Substitutions in an antibody Fv directed at a flavin reductase

A loop tryptophan stood out in the binding site on the flavin reductase from Propionibacteriaceae, alongside a tyrosine and a run of acidic side chains. All structures and binding changes reported here were computed, not measured.

Target: MTIHDEHPFATPEPDRDPLRRLRGRLAAPVTVWTTGSGAGREGWTVSSMLIADGAAPGASGRPAEVLGLLDEESELVDALRRTGTVSVNLLPAGQEPLAEAFARTMPAPGGPFRMGEWRDTEWGPRLAGVPWLGARVIGEPTYAGWALLVRAAIEQLDVAGAEPAIHLRGQYLDPSVLSKP

Starting Fv: VH: QVHLVQSGSELKKPGASVKVSCKASGYGFTYGSIKWVRQAPGQGLEWMGWILIGPGMPAYAQGFTGRFVFSLDTSVDTAFLEISSLKTEDTGIYYCATKGPVIRGGGSYYISGLTVWGRGTLVTVSS VL: QSVLTQPPSASGTPGQSVNISCSGSSSNIGVNNVYWYQQLPGTAPKLLIYRDSLRPSGVPDRFSGSKSDTSASLAISGLRSEDEADYYCATRDSSLKGRLFGGGTKLTVL

Here is the predicted structure of the unmutated complex.
Amino acid sequence: MTIHDEHPFATPEPDRDPLRRLRGRLAAPVTVWTTGSGAGREGWTVSSMLIADGAAPGASGRPAEVLGLLDEESELVDALRRTGTVSVNLLPAGQEPLAEAFARTMPAPGGPFRMGEWRDTEWGPRLAGVPWLGARVIGEPTYAGWALLVRAAIEQLDVAGAEPAIHLRGQYLDPSVLSKP
Amino acid sequence: QVHLVQSGSELKKPGASVKVSCKASGYGFTYGSIKWVRQAPGQGLEWMGWILIGPGMPAYAQGFTGRFVFSLDTSVDTAFLEISSLKTEDTGIYYCATKGPVIRGGGSYYISGLTVWGRGTLVTVSS
Amino acid sequence: QSVLTQPPSASGTPGQSVNISCSGSSSNIGVNNVYWYQQLPGTAPKLLIYRDSLRPSGVPDRFSGSKSDTSASLAISGLRSEDEADYYCATRDSSLKGRLFGGGTKLTVL
């Protein structure tokens, strides 16, 4: 069975897929997008996202936006259809088990929200100690390739917290291992 | 409420083709996917694949990459499964299914899993 | 190769309880949510349990799902003759990048 996360018509050898290899060479943020509360909590690791500049939260004008490519088959998309709001949590180096639990590549007994310290917000669960934003979904998602493009207007943010990790060539990098720009 | 209405049963000879339809009603196609599931007589459920509603892009499970074609006509909210060069082992019931909204407390809820199923189309292939 | 293994049959009498197992692996049940479908004779499958243990609206609470490690279980308490059906577990397999159904369990209520 071909799943909807790469190339549904692709060959059985993913390591030979040039598009997948090219995507691995794009440095990406390590984030967990969350929504809902209580038993309705849902979260998923997202590395294909952008922040588009705009008006600060509460200011007049076009708001800043977060954009993400979500798997149509993920429980996150189902939950977002219900809630219309999302938290975006930027993960630091050393949180790889959390990122993998929310990517569904590492088991998390009792569910991935048992890992880390989470506080409910009106946009969804927020991870303690990391940069974060809360946003409201704009309109209906559209397709970009096999993914759903979700746009959300940023309503609140906090840049304080541990330095976010970078994902590159299948590895999580601590910014302290990189040269100054 | 979302309903999936499938076309009626088909009796075919080996080598023929069949096209099964799956029409959404009550809530039109917006985004998501239509899943296709096969059930041979007396056997279990088998994933065939799906088609994305927006771009009409099909994905096939292993074993279904040849004679099976998913397609979509969004102007009439209908998904199609076409099987060419029919074989007797293609005999079975073909279901379409999707994630549909569940109405709760005055609003619509999407839960994970296939909440909406067609009634199935029996395809019988015999000499 | 990943397979979801269910017993081919199960039985009980009205009022009793039964458990239907679903054995998988660390690449499917271990990392992904489990779903259960009920198929009454001559009808399409119906979603019974989602996200391991949650019930859609309209599913009675005598149906419950659980998961431990790489196995899942559907428990049916207070058996009724109308529960006679085939039951399928389902999940995503992250290694195969695909979906799986268990082989199904035919429940007989005597």

Numbering is sequential along each chain. Antibody residues are marked VH or VL, and unmarked residues belong to the target. Each candidate was built on the best design so far, the template, and compared with it.

(1) VH S112R was predicted to reduce affinity sharply. The CDR-H3 serine had rested against Glu75, whereas the arginine variant could not be placed reliably. Although the acidic surroundings might suit a positive charge, the longer side chain probably lacked room.

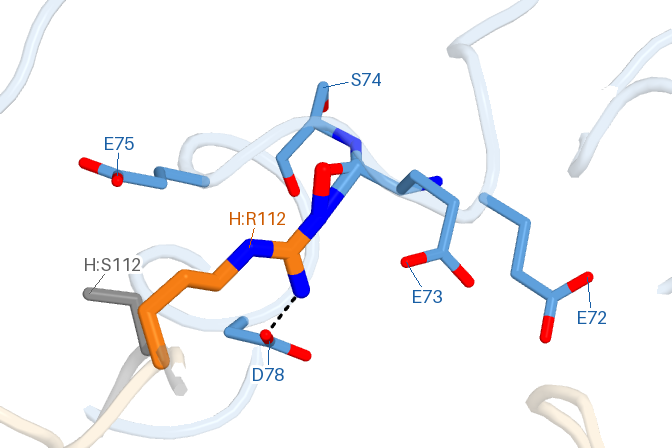
VH S112R near Glu73, Glu75 and Asp78, with the old side chain in gray, the new in orange and target residues in blue. Here and below, any dashes link polar atoms that lie close in one sampled model; some don't hold up in repeat predictions, and the text doesn't count them.

(2) When VH S112I was introduced with VL Y35R, S94Y and L96Q, the model showed much looser binding. In the template, VH Ser112 lay against Glu75, VL Tyr35 hydrogen-bonded to it, and VL Ser94 bonded to the Arg104 backbone; VL Leu96 had no lasting contact. No dependable complex emerged, and no single substitution could be blamed.

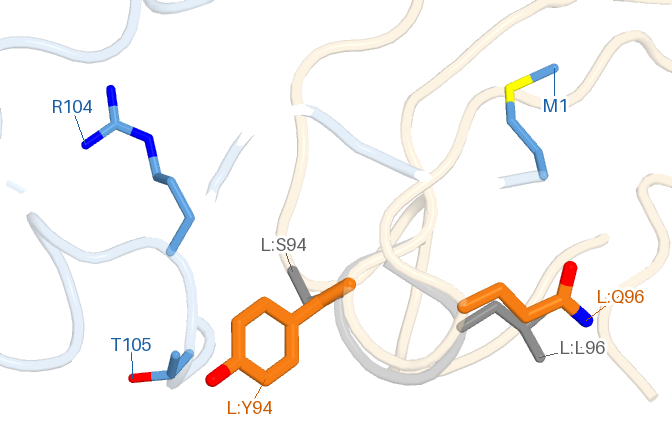
VL S94Y and L96Q, overlaid on the template's pose, near Met1, Arg104 and Thr105.

(3) VH Y31W amounted to a predicted upgrade to binding and entered the template. The CDR-H1 tyrosine had nestled among Arg81, Pro141, Tyr143 and Leu148. Tryptophan kept that packing, reached Val77, and exchanged hydrogen bonding with Arg81 for a bond to Glu140. Its broader ring probably filled this partly hydrophobic patch better while offering an NH donor.

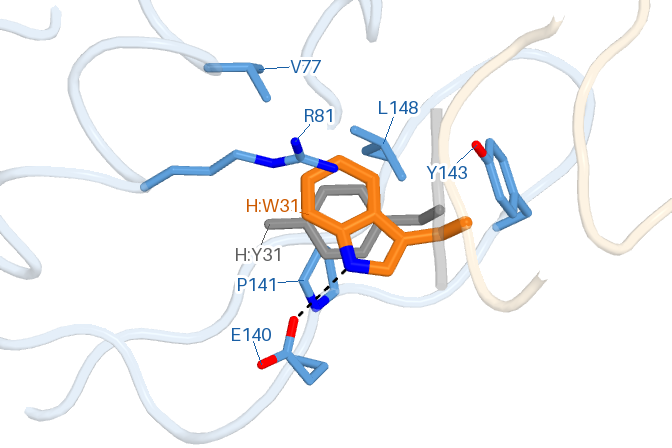
VH Y31W among Val77, Arg81, Glu140, Pro141, Tyr143 and Leu148.

(4) VH K35N was predicted to weaken affinity greatly. The short, neutral asparagine lost the CDR-H1 lysine's salt bridge to Glu73, and the Fv shifted, parting VH Leu52 from Tyr143 and Trp146. VH Lys99 picked up a bridge to Glu73, which apparently did not compensate.

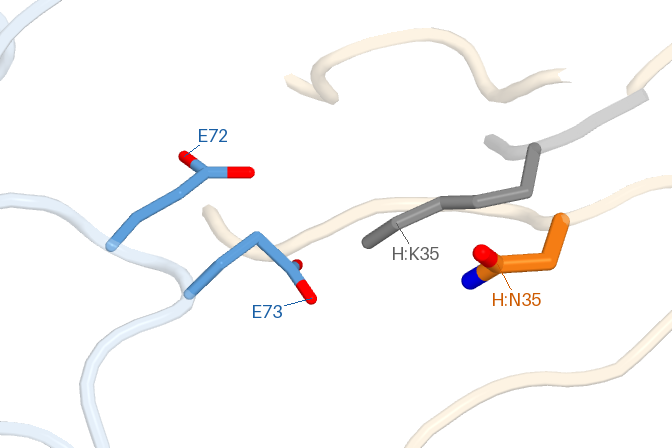
VH K35N beside Glu72 and Glu73.

(5) With VH S33E and L52F plus VL Y35F and R51L, computed binding became far looser. No reliable structure resulted, but the old contacts suggested reasons. Glutamate put negative charge where VH Ser33 had bonded to Glu72 and Glu73. The VL substitutions removed the hydroxyl that bound Glu75 and the charge that paired with Glu42, while VH Phe52 added bulk near Trp146.

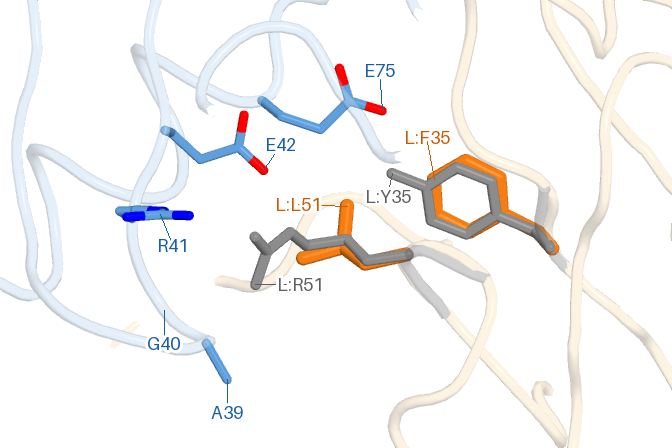
VL R51L and Y35F, overlaid on the template's pose, near Arg41, Glu42 and Glu75.

(6) VH Y110S with VL N33S, R51G and R99I represented a modelled downgrade to binding. The salt bridges from VL Arg51 to Glu42 and VL Arg99 to Glu73 disappeared, although VL Ser33 kept the bond to Glu75. VH Tyr110 had covered Asp78 and Arg81; in the shifted pose, serine touched Arg82 instead. Lost charge pairing and aromatic surface may both have contributed.

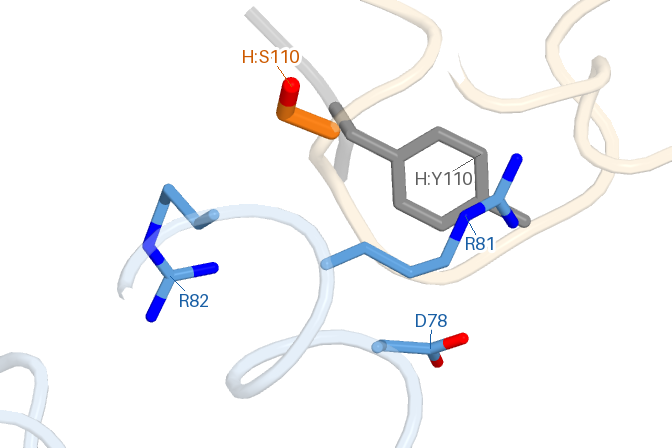
VH Y110S near Asp78, Arg81 and Arg82.

(7) VH M57R was predicted to enhance affinity and was carried forward. Both side chains at this CDR-H2 position leaned on Trp146. Elsewhere, VH Lys35 gained a salt bridge to Glu72, while VL Arg92 lost its bridge to Asp71 and some CDR-H2 packing lapsed. Arginine can stack favorably on an indole, but the contacts did not clearly explain the gain.

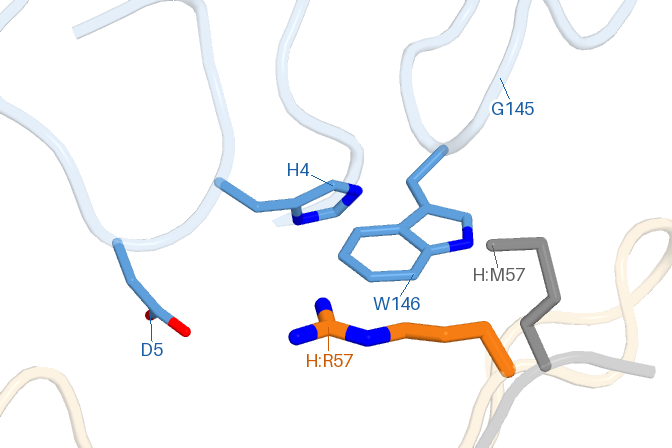
VH M57R near His4, Asp5, Gly145 and Trp146.

(8) Introducing VH G32A and P55V with VL V31N and Y35F gave much looser predicted binding. VH Gly32 had bonded through its backbone to Tyr143, VH Pro55 had met Tyr143 and Trp146, and VL Val31 had lain along the Arg104–Pro107 loop. The variant found no trustworthy orientation. As in candidate 5, the VL Tyr35 hydroxyl facing Glu75 was removed, but its share of the loss was not isolated.

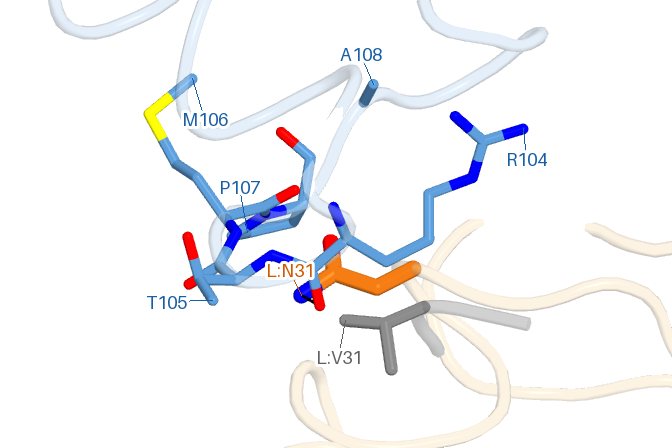
VL V31N beside the target loop from Arg104 to Ala108.

(9) VL G98A was effectively neutral for predicted binding and was not retained at this step. The CDR-L3 glycine had no persistent contact, and alanine reached Met1. Touching a probably mobile chain end seemed to offer little.

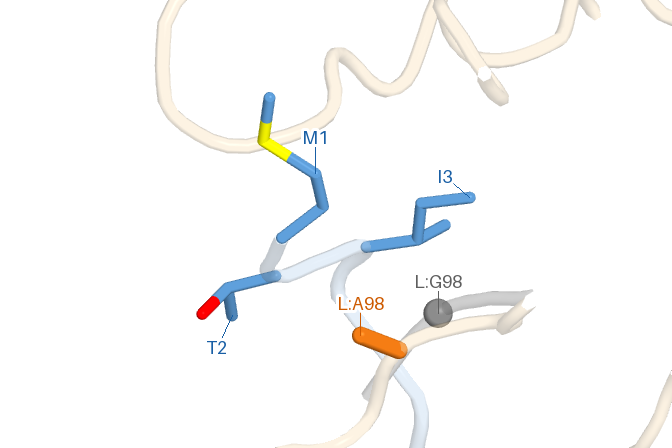
VL G98A near Met1, Thr2 and Ile3.

(10) VH L52F was predicted to reduce affinity severely. Leucine in CDR-H2 had contacted Glu72 and Trp146; phenylalanine left the tryptophan and lay against Glu72 and Glu73. Glu72 also lost its bonds to VH Ser33 and VH Lys35, suggesting that the bulky nonpolar ring disrupted the polar network.

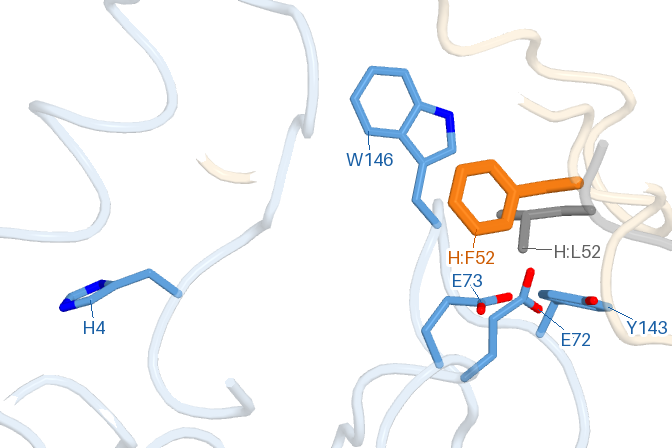
VH L52F near Glu72, Glu73, Tyr143 and Trp146.

(11) When VL V31E was introduced, modelled binding loosened greatly. The CDR-L1 valine had fitted against Arg104, Thr105, Met106 and Pro107, and the variant yielded no credible arrangement. Despite the nearby arginine, a carboxylate may have been costly to bury against methionine and proline.

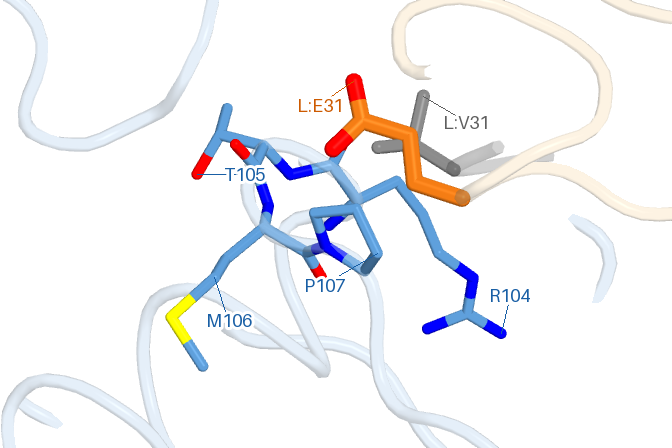
VL V31E, overlaid on the template's pose, beside Arg104, Thr105, Met106 and Pro107.

(12) VL V31Q behaved as a neutral substitution in the model, and the template stood. Glutamine kept valine's loop contacts, and VH Arg57 gained a salt bridge to Asp5. Because glutamine resembles glutamate in size, charge was the likelier problem in candidate 11.

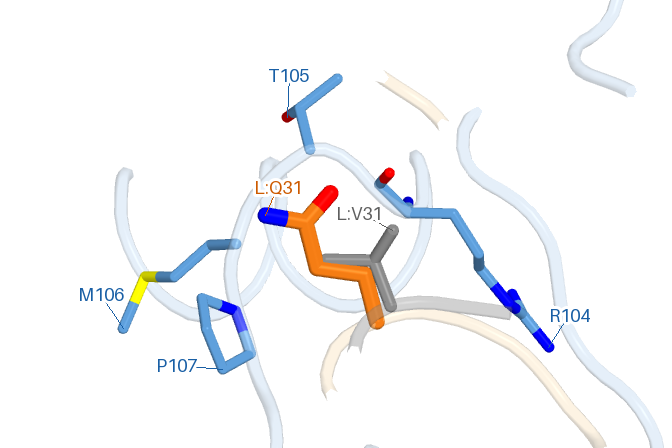
VL V31Q beside Arg104, Thr105, Met106 and Pro107.

(13) VH W31F was predicted to reduce affinity. Phenylalanine still met Arg81, Pro141 and Tyr143, but lost Val77 and Leu148 and touched Glu140 without a hydrogen bond. The VH Lys35 bridge to Glu72 also lapsed. This supported the inference that the indole's size and donor both helped.

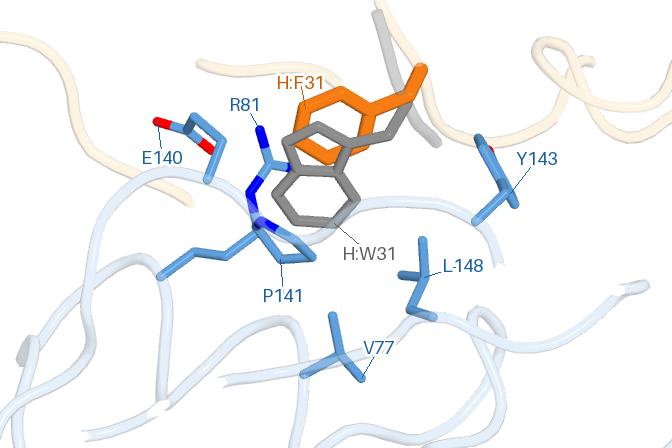
VH W31F among Val77, Arg81, Glu140, Pro141, Tyr143 and Leu148.

(14) With VH R57M, P101V, I103E and I111T, computed binding held about steady, and the template was kept. Methionine, like arginine, rested on Trp146. In CDR-H3, VH positions 101 and 103 still lacked stable contacts, and VH position 111 only grazed Asp78. The pose shifted and CDR-H2 packing returned, but why reversing candidate 7 cost nothing in this combination remained unclear.

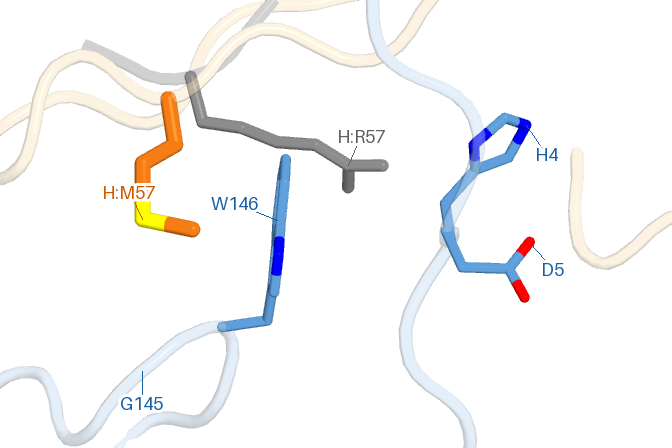
VH R57M near His4, Asp5, Gly145 and Trp146.

(15) VH L52Q with VL L54E, G98A and R99P was a predicted upgrade to binding and became the template. Where leucine had only packed, VH Gln52 hydrogen-bonded to Glu72 and the Trp146 backbone, though VH Ser33 and VH Lys35 released Glu72. VL Pro99 gave up arginine's bridge to Glu73 and settled against Phe9, as did VL Ala98, whose backbone bonded to that of Pro8. VH Arg57 reached His7, while VL position 54 still only brushed Ala39. Both the polar fit and the engagement of the target's N-terminal loop plausibly helped, but their effects were not separated.

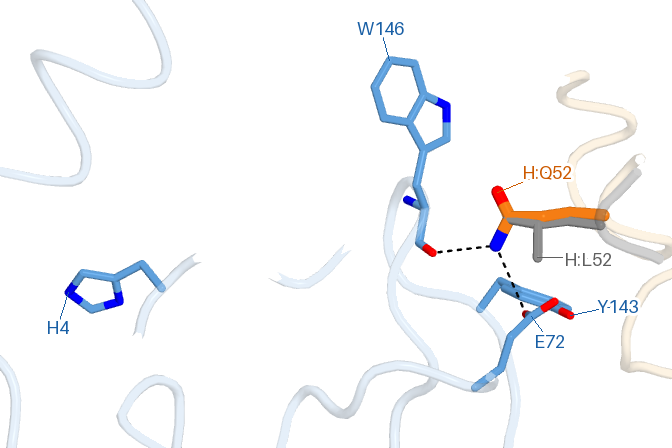
VH L52Q near His4, Glu72, Tyr143 and Trp146.

Candidate 15 was the best design overall, with a confidently modelled interface and far better predicted binding than the start. It carried VH Y31W, L52Q and M57R, and VL L54E, G98A and R99P.

Final Fv: VH: QVHLVQSGSELKKPGASVKVSCKASGYGFTWGSIKWVRQAPGQGLEWMGWIQIGPGRPAYAQGFTGRFVFSLDTSVDTAFLEISSLKTEDTGIYYCATKGPVIRGGGSYYISGLTVWGRGTLVTVSS VL: QSVLTQPPSASGTPGQSVNISCSGSSSNIGVNNVYWYQQLPGTAPKLLIYRDSERPSGVPDRFSGSKSDTSASLAISGLRSEDEADYYCATRDSSLKAPLFGGGTKLTVL

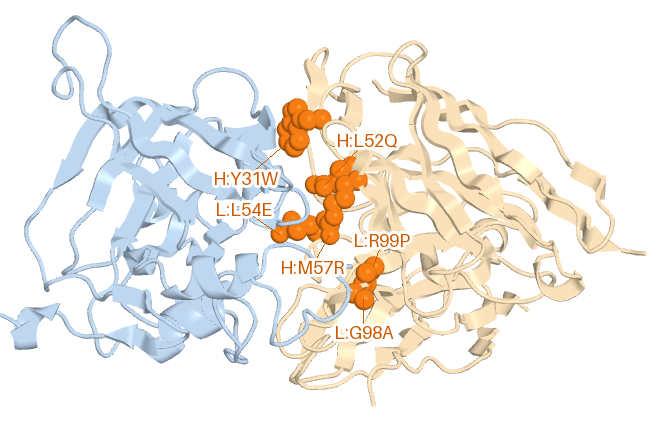
The final complex, with the target in pale blue, the Fv in pale orange and side chains differing from the start as orange spheres.

The predictions favored tryptophan at VH 31, between Val77, Glu140 and Tyr143, and lysine at VH 35, facing Glu73. The best design met the acidic surface with further donors and positive charges: VH Ser33, Gln52 and Lys99, and VL Asn33, Tyr35 and Arg51. Arginine was preferred at VH 57 beside Trp146, although methionine matched it in one combination. As part of a set of substitutions, compact nonpolar residues at VL 98 and 99 suited Phe9. VL 31 accepted uncharged valine or glutamine. The predictions disfavored negative charge there, phenylalanine at VH 31 or 52, loss of the VH 35 lysine, and a bulky arginine in place of the small VH Ser112.